The target was a lytic transglycosylase from Planctomycetaceae.

Target sequence: MKLIYGSRWFRAKHRMTEVWDEEHAMRAHLEKRPYAVLIEDGYVLRCFLEIDRDYVGVGFLDEHKREFLSYQFQEVEAGRLFLTMANYRKFEGEGDHTIEGTTYYFRMDGGLTIETEDFSTAVVSTKKTQVNVDGNWEGYPEFGNYNSITRVNR

Starting minibinder sequence: MSEDDEDEESEKARKLARKFVEELEKRGVRLLEGDPEKAKKLFKKVYDEFVKKNKVSPEEMKAALPFILRYMDLYGFSQRTFYKMAIESIQ

Backbone model:
Amino acid sequence: MKLIYGSRWFRAKHRMTEVWDEEHAMRAHLEKRPYAVLIEDGYVLRCFLEIDRDYVGVGFLDEHKREFLSYQFQEVEAGRLFLTMANYRKFEGEGDHTIEGTTYYFRMDGGLTIETEDFSTAVVSTKKTQVNVDGNWEGYPEFGNYNSITRVNR
Amino acid sequence: MSEDDEDEESEKARKLARKFVEELEKRGVRLLEGDPEKAKKLFKKVYDEFVKKNKVSPEEMKAALPFILRYMDLYGFSQRTFYKMAIESIQ
């Protein structure tokens, strides 16, 4: 897999705003300055990360560079991230029009709220339950090593 | 009973949040994610206009904030650009 570093993933335009070499990105990482990572598998974009101090966001990309799944991690203890939110988006056609969105909102105590909205009907369903959140914890990634935090299955 | 009342208040807050985020999208705020100063200026303008037009109290917008954050992400707004902006603007 190939890593492309830069200043920011421009979500609305599906591109990196400024590409950096590895040394620049490593310094940003070590100094806790904001940066982004785009991960390619072959010629196909897999995901991007946005890393900004205590926030790490991951966006998983489909063939049209749309985020069908996104993660929000918060650093709740030094060096430990917790996955607080996961959003699944379904699209229609090749455009960015979301037809269904499902949000998983996780609490560290195991509380889970799931909200699904059908955007064509505006019908919302909400479920609240308890789950094992051991898989929501991640170590803060080492520079260049993003495999664990970019797992789709948790 | 009490759980049903919470669901109904949450639904009001959710609908308000969706309406506000749709207005942000209509006004082109999402596309300004690469220019945070311009994005902040327009976000605040839309917010002020929205609360006046819809006669919404600051308390109602605060209650909607968690859903606003969710809808912004679902609609493809940059979390990095807009998350803190929303929290700071919706006091």

All structures and effects described here were computed, and none was confirmed by experiment.

## Mutant 1: positions 30 and 33

With Arg30Trp and Glu33Tyr, the design was predicted to bind more weakly, so the starting sequence remained the baseline. Binder Arg30 had only grazed target Ala12, whereas Glu33, in the same loop, had hydrogen-bonded to the backbone of target Arg11 and Ala12. Losing that carboxylate may have mattered, but the mutant could not be placed reliably.

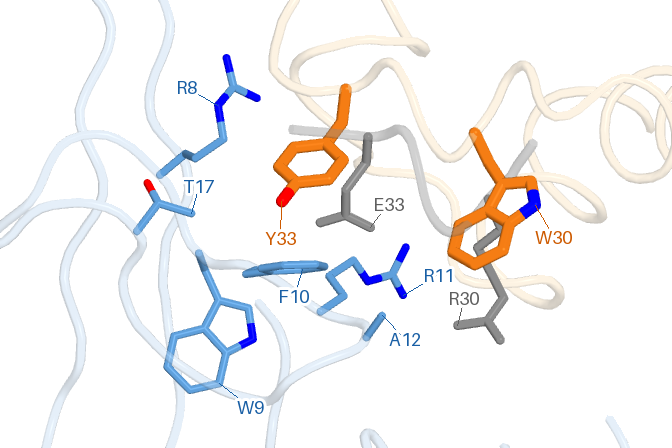
Glu33Tyr and Arg30Trp near target Phe10, Arg11 and Ala12, with old side chains gray, new ones orange and target residues blue. Throughout, dashed lines are the polar contacts of just the one model drawn; the text follows the consensus of the predictions, so the two can differ.

## Mutant 2: position 18

Arg18His left the modelled interaction about as strong and was not kept. In helix 1, the arginine had formed a salt bridge with target Glu117 and a hydrogen bond to the backbone of target Phe119. Histidine scarcely reached Glu117, suggesting that these bonds were dispensable.

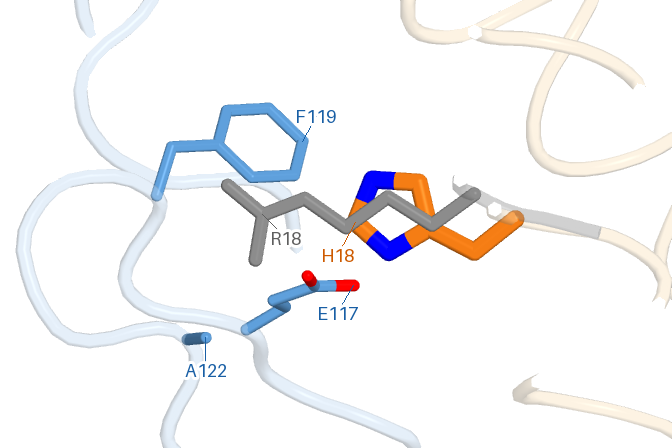
Arg18His beside target Glu117, Phe119 and Ala122.

## Mutant 3: positions 14 and 73

The mutant carrying Arg14Tyr and Asp73Ser was expected to be a weaker binder and was dropped. Binder Arg14 had rested on target Val124. Asp73, in helix 3, had paired with target Arg11 and hydrogen-bonded to target Ser70 and Asn87. A short, neutral serine probably could not sustain that network, although no dependable complex emerged to show it.

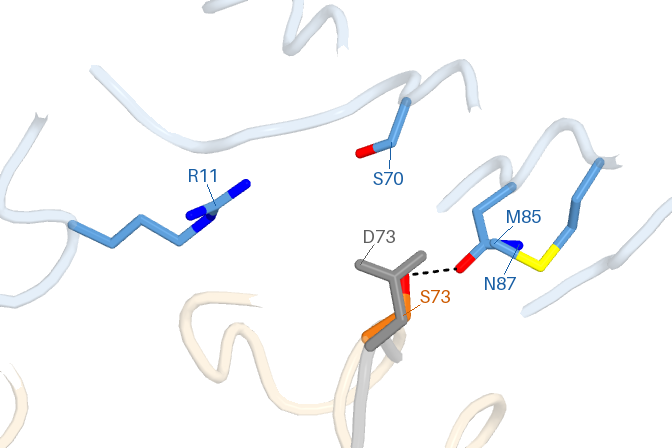
Asp73Ser among target Arg11, Ser70, Met85 and Asn87.

## Mutant 4: positions 74 and 80

Leu74Tyr with Arg80Glu made the modelled interaction much weaker, and the baseline stood. Binder Leu74 had lain against target Asn87, while Arg80, in helix 4, had formed a salt bridge with target Glu50. Crowding by tyrosine or repulsion between glutamates could have been responsible, but the mutant's placement was uncertain.

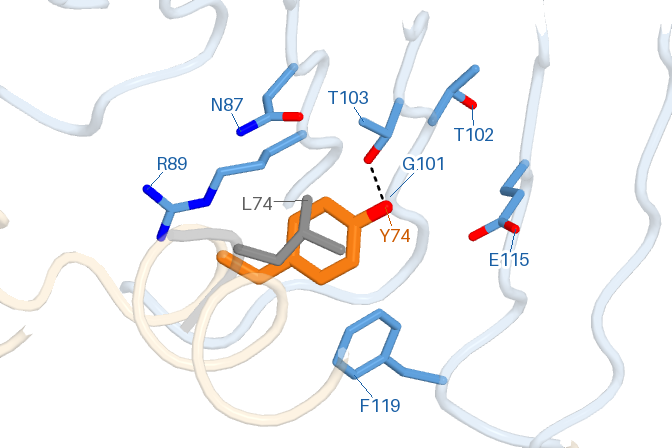
Leu74Tyr near target Asn87, Arg89 and Gly101.

## Mutant 5: position 76

The Gly76Lys mutant was predicted to bind more tightly and became the baseline. The glycine, in the loop between helices 3 and 4, had hardly met the target. Lysine reached along target Glu67 and formed a salt bridge with target Asp96, apparently exploiting an unused acidic patch. Binder Asp73 also gained a salt bridge with target Arg89.

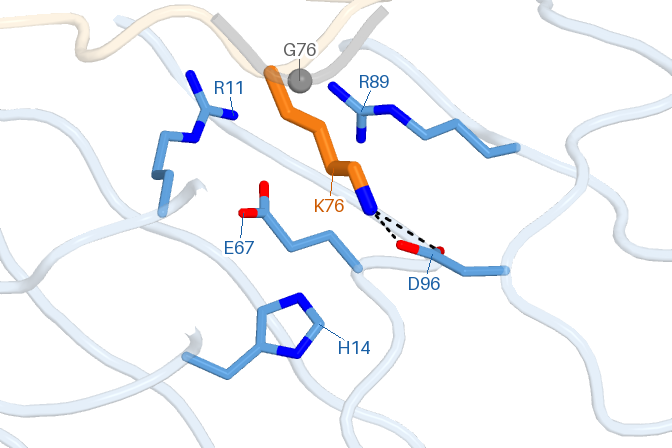
Gly76Lys with target Arg11, Glu67, Arg89 and Asp96.

## Mutant 6: positions 67 and 83

Phe67His and Tyr83Arg together strengthened the modelled interaction, and both were carried forward. Binder Phe67 had leaned on target Glu115, whereas histidine found no steady partner. In helix 4, Arg83 preserved the tyrosine's contact with target Tyr55 and its hydrogen bond to target Gln74. The benefit may have been indirect, since binder Ser78 and Gln79 gained hydrogen bonds to target Glu50 and Gln72, respectively.

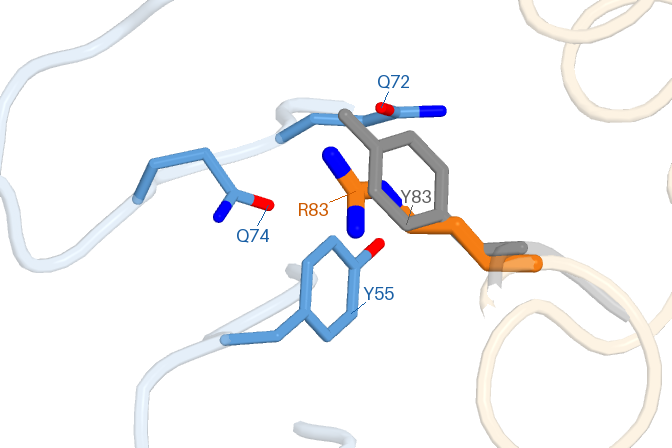
Tyr83Arg beside target Tyr55, Gln72 and Gln74.

## Mutant 7: positions 71 and 73

Combining Tyr71Val and Asp73Tyr gave a design predicted to bind far more weakly, and neither was retained. Binder Tyr71 had hydrogen-bonded to target Glu117, and Asp73 had bridged target Arg11 and Arg89. No trustworthy arrangement was found, plausibly because both the hydroxyl at 71 and the charge at 73 were gone.

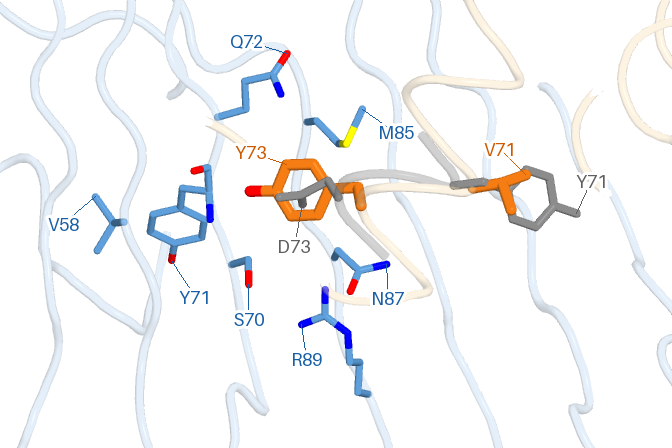
Asp73Tyr and Tyr71Val near target Ser70, Met85, Asn87 and Arg89.

## Mutant 8: position 34

Gly34Trp greatly weakened the modelled interaction and was discarded. The loop glycine had only brushed target Arg8 and Phe10, while tryptophan settled against target Phe10 and Thr17. However, binder Glu33 lost its hydrogen bond to target Ala12, and binder Lys76 its contact with target Glu67. The loop may have needed glycine's small size or backbone freedom.

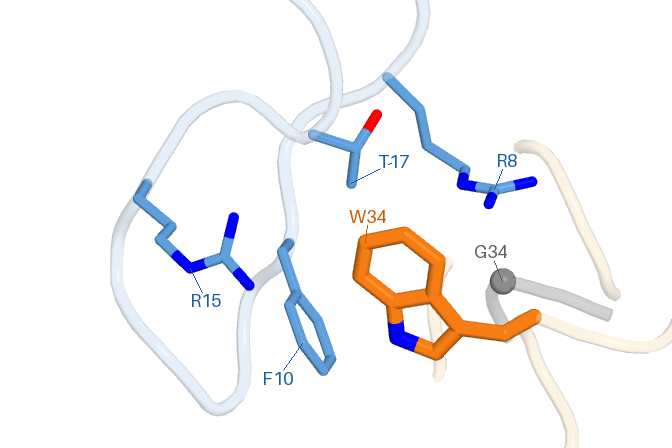
Gly34Trp near target Arg8, Phe10 and Thr17.

## Mutant 9: position 69

The Leu69Phe mutant was predicted to bind about as tightly as the baseline, which stayed in place. The helix 3 leucine had skimmed target Gln72, and phenylalanine made similarly marginal contact with target Gln72 and Met85. The ring seemed to find little extra surface to cover.

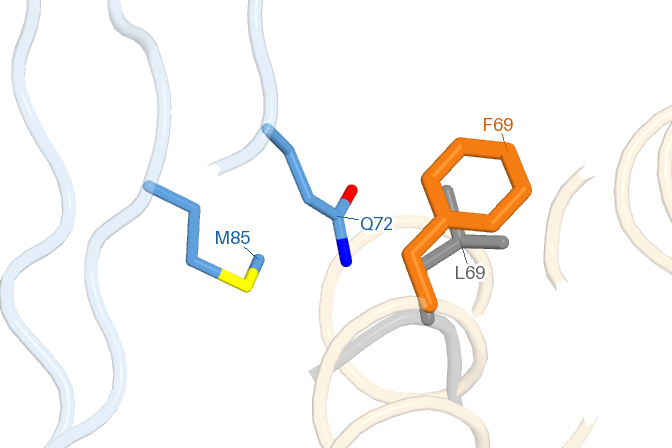
Leu69Phe beside target Gln72 and Met85.

## Mutant 10: positions 31 and 76

With Leu31Ile and Lys76Arg, the design was expected to be a much weaker binder and was set aside. It docked differently, with binder residue 31 moving from near target Ala12 to target Tyr55 and Gln74. Binder Arg76 kept the salt bridge to target Asp96 but approached target Arg89, a possible source of repulsion.

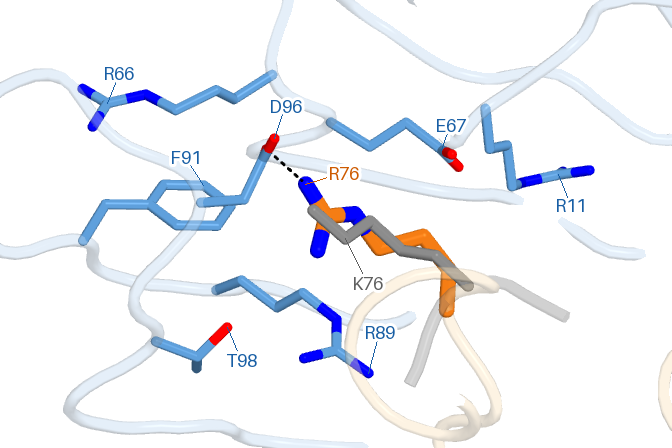
Lys76Arg among target Glu67, Arg89, Phe91 and Asp96.

## Mutant 11: position 80

The modelled interaction became weaker with Arg80Tyr, so arginine stayed. Tyrosine still lay against target Arg8 and Pro34, but lost the hydrogen bond to the backbone of target Ser7 and the contact with target Asp52. Arginine's hydrogen bonding and charge apparently outweighed the cost of sitting beside the positive Arg8.

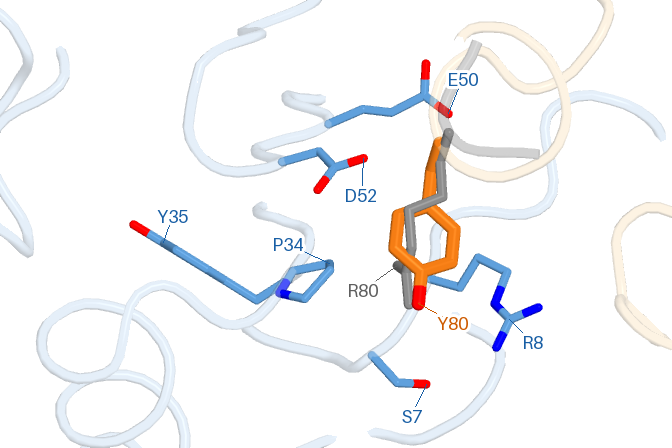
Arg80Tyr with target Ser7, Arg8, Pro34, Glu50 and Asp52.

## Mutant 12: positions 14 and 83

The Arg14Lys and Arg83Glu mutant was predicted to bind much more weakly and was not adopted. Binder Arg14 had touched target Val124, and Arg83 had engaged target Tyr55 and Gln74. A shorter, acidic residue at 83 may have suited that aromatic and amide surface poorly, but the complex was uncertain and neither mutation was tested alone.

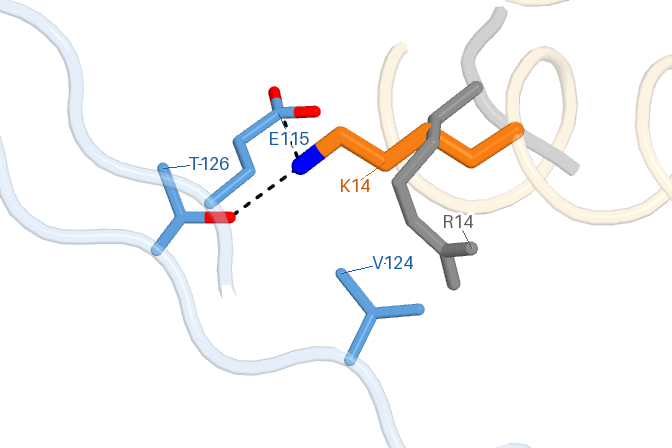
Arg14Lys near target Glu115, Val124 and Thr126.

## Mutant 13: positions 74 and 79

Leu74Met and Gln79Leu produced what was expected to be a stronger binder, which became the baseline. Methionine kept the leucine's contact with target Asn87 and spread onto target Arg89 and Gly101, though a backbone hydrogen bond to Arg89 disappeared. Binder Leu79 stayed on target Tyr55 and replaced glutamine's hydrogen bond to target Gln72 with packing. Better nonpolar coverage of these strands may have helped, as may new contacts from binder Pro66 and His67 to target Tyr105.

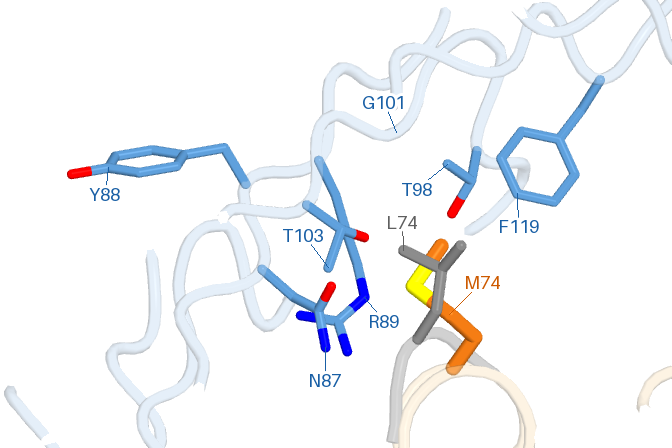
Leu74Met among target Asn87, Arg89 and Gly101.

## Mutant 14: positions 33 and 80

Glu33Ala with Arg80Lys left the modelled interaction far weaker, and both were rejected. Binder Glu33 had rested on target Arg8 and Phe10, while Arg80 had spanned target Ser7, Arg8, Pro34, Glu50 and Asp52. The mutant had no convincing placement. Alanine offered less surface, and lysine lacked arginine's broad guanidinium group, so either could have contributed.

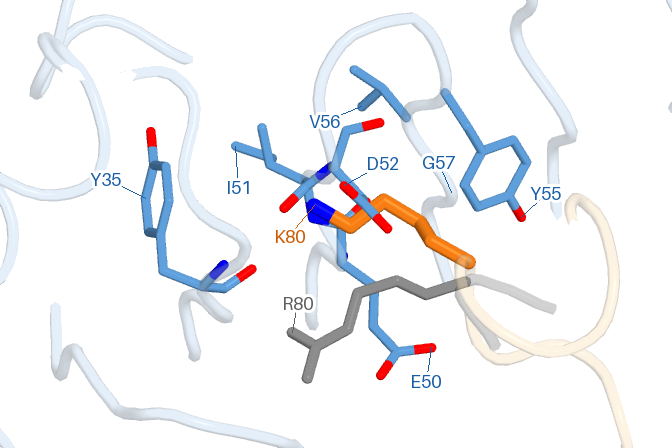
Arg80Lys, laid onto the baseline's pose, near target Tyr35, Glu50 and Asp52.

## Mutant 15: positions 77 and 79

After Phe77Arg and Leu79Thr, the design was predicted to bind far more weakly, leaving the baseline unchanged. The backbone of binder Phe77 had hydrogen-bonded to target Arg11, and Leu79 had covered target Tyr55 and Gln72. Added positive charge near Arg11 and reduced nonpolar contact were both plausible causes, but the geometry remained unresolved.

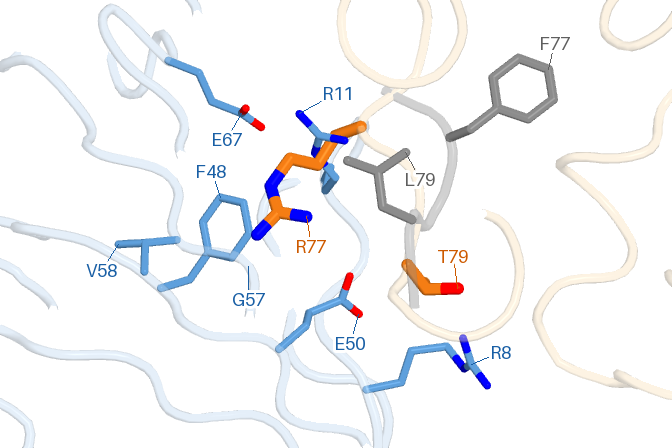
Phe77Arg and Leu79Thr, laid onto the baseline's pose, near target Arg8, Arg11 and Glu50.

## Mutant 16: positions 74 and 76

Met74Leu and Lys76Pro yielded a mutant expected to be a much weaker binder, and it was not kept. The restored leucine touched target Gly101 and Phe119 but not Asn87. Proline met target Arg89 but could not replace lysine's salt bridge to target Asp96, and its rigid ring may also have constrained the binder loop.

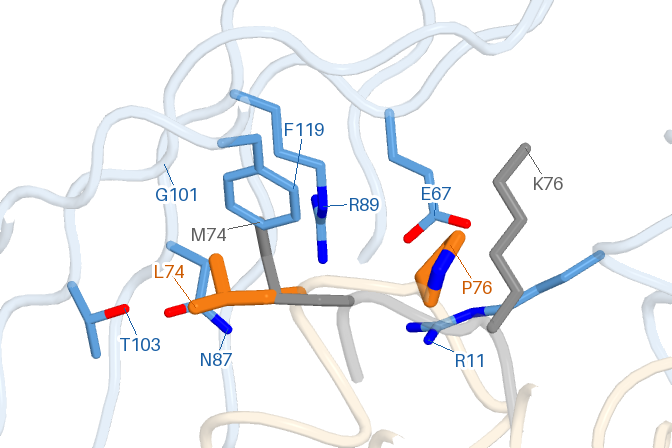
Met74Leu and Lys76Pro near target Arg11, Asn87, Arg89 and Phe119.

## Mutant 17: positions 70 and 76

The modelled interaction became much weaker with Arg70Ser and Lys76Tyr, and the baseline held. Binder Arg70 had stretched across target Met85, Thr103 and Tyr105 and paired with target Glu117, whereas serine made no lasting contact. In a changed docking arrangement, binder Tyr76 touched target Arg11, Glu67, Arg89 and Phe91 but offered target Asp96 only a hydrogen bond. The added packing apparently did not repay the lost charge pairing.

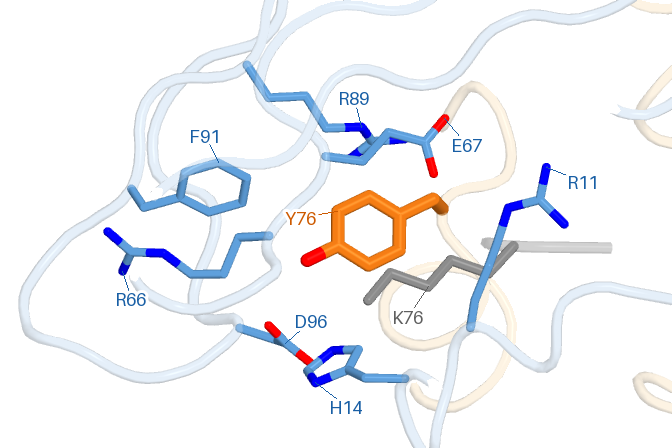
Lys76Tyr among target Arg11, Glu67, Arg89, Phe91 and Asp96.

## What the predictions favored

Mutant 13 was the best design overall. It carried Phe67His, Leu74Met, Gly76Lys, Gln79Leu and Tyr83Arg, and was predicted to bind far more tightly than the starting design.

Final sequence: MSEDDEDEESEKARKLARKFVEELEKRGVRLLEGDPEKAKKLFKKVYDEFVKKNKVSPEEMKAALPHILRYMDMYKFSLRTFRKMAIESIQ

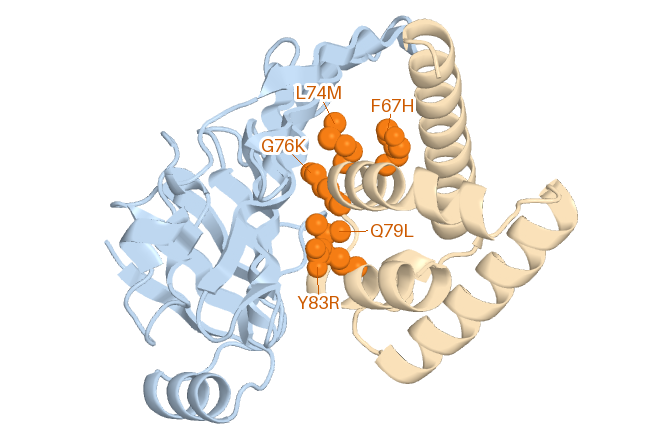
The final complex, with the target pale blue, the binder pale orange and side chains that differ from the start as orange spheres.

The predictions favored a binder that matched the target's mixed charges through helices 3 and 4 and their connecting loop. On the binder, this meant aspartate at 73 between target Arg11 and Arg89, lysine at 76 for target Asp96, and arginines at 70 and 80 beside target Glu117 and Asp52, respectively. Only Lys76 was isolated as an improvement. Methionine at 74 and leucine at 79 were favored as a pair for covering the target's strands, as were histidine at 67 and arginine at 83, which ultimately hydrogen-bonded to them.

The predictions disfavored tryptophan at binder position 34 and tyrosine at 80, along with combinations that replaced Glu33, Asp73 or Lys76 or reversed the charge at 80 or 83. The mutations tried at 18 and 69 made little difference, and larger side chains did not reliably strengthen the modelled interaction even when they added contacts.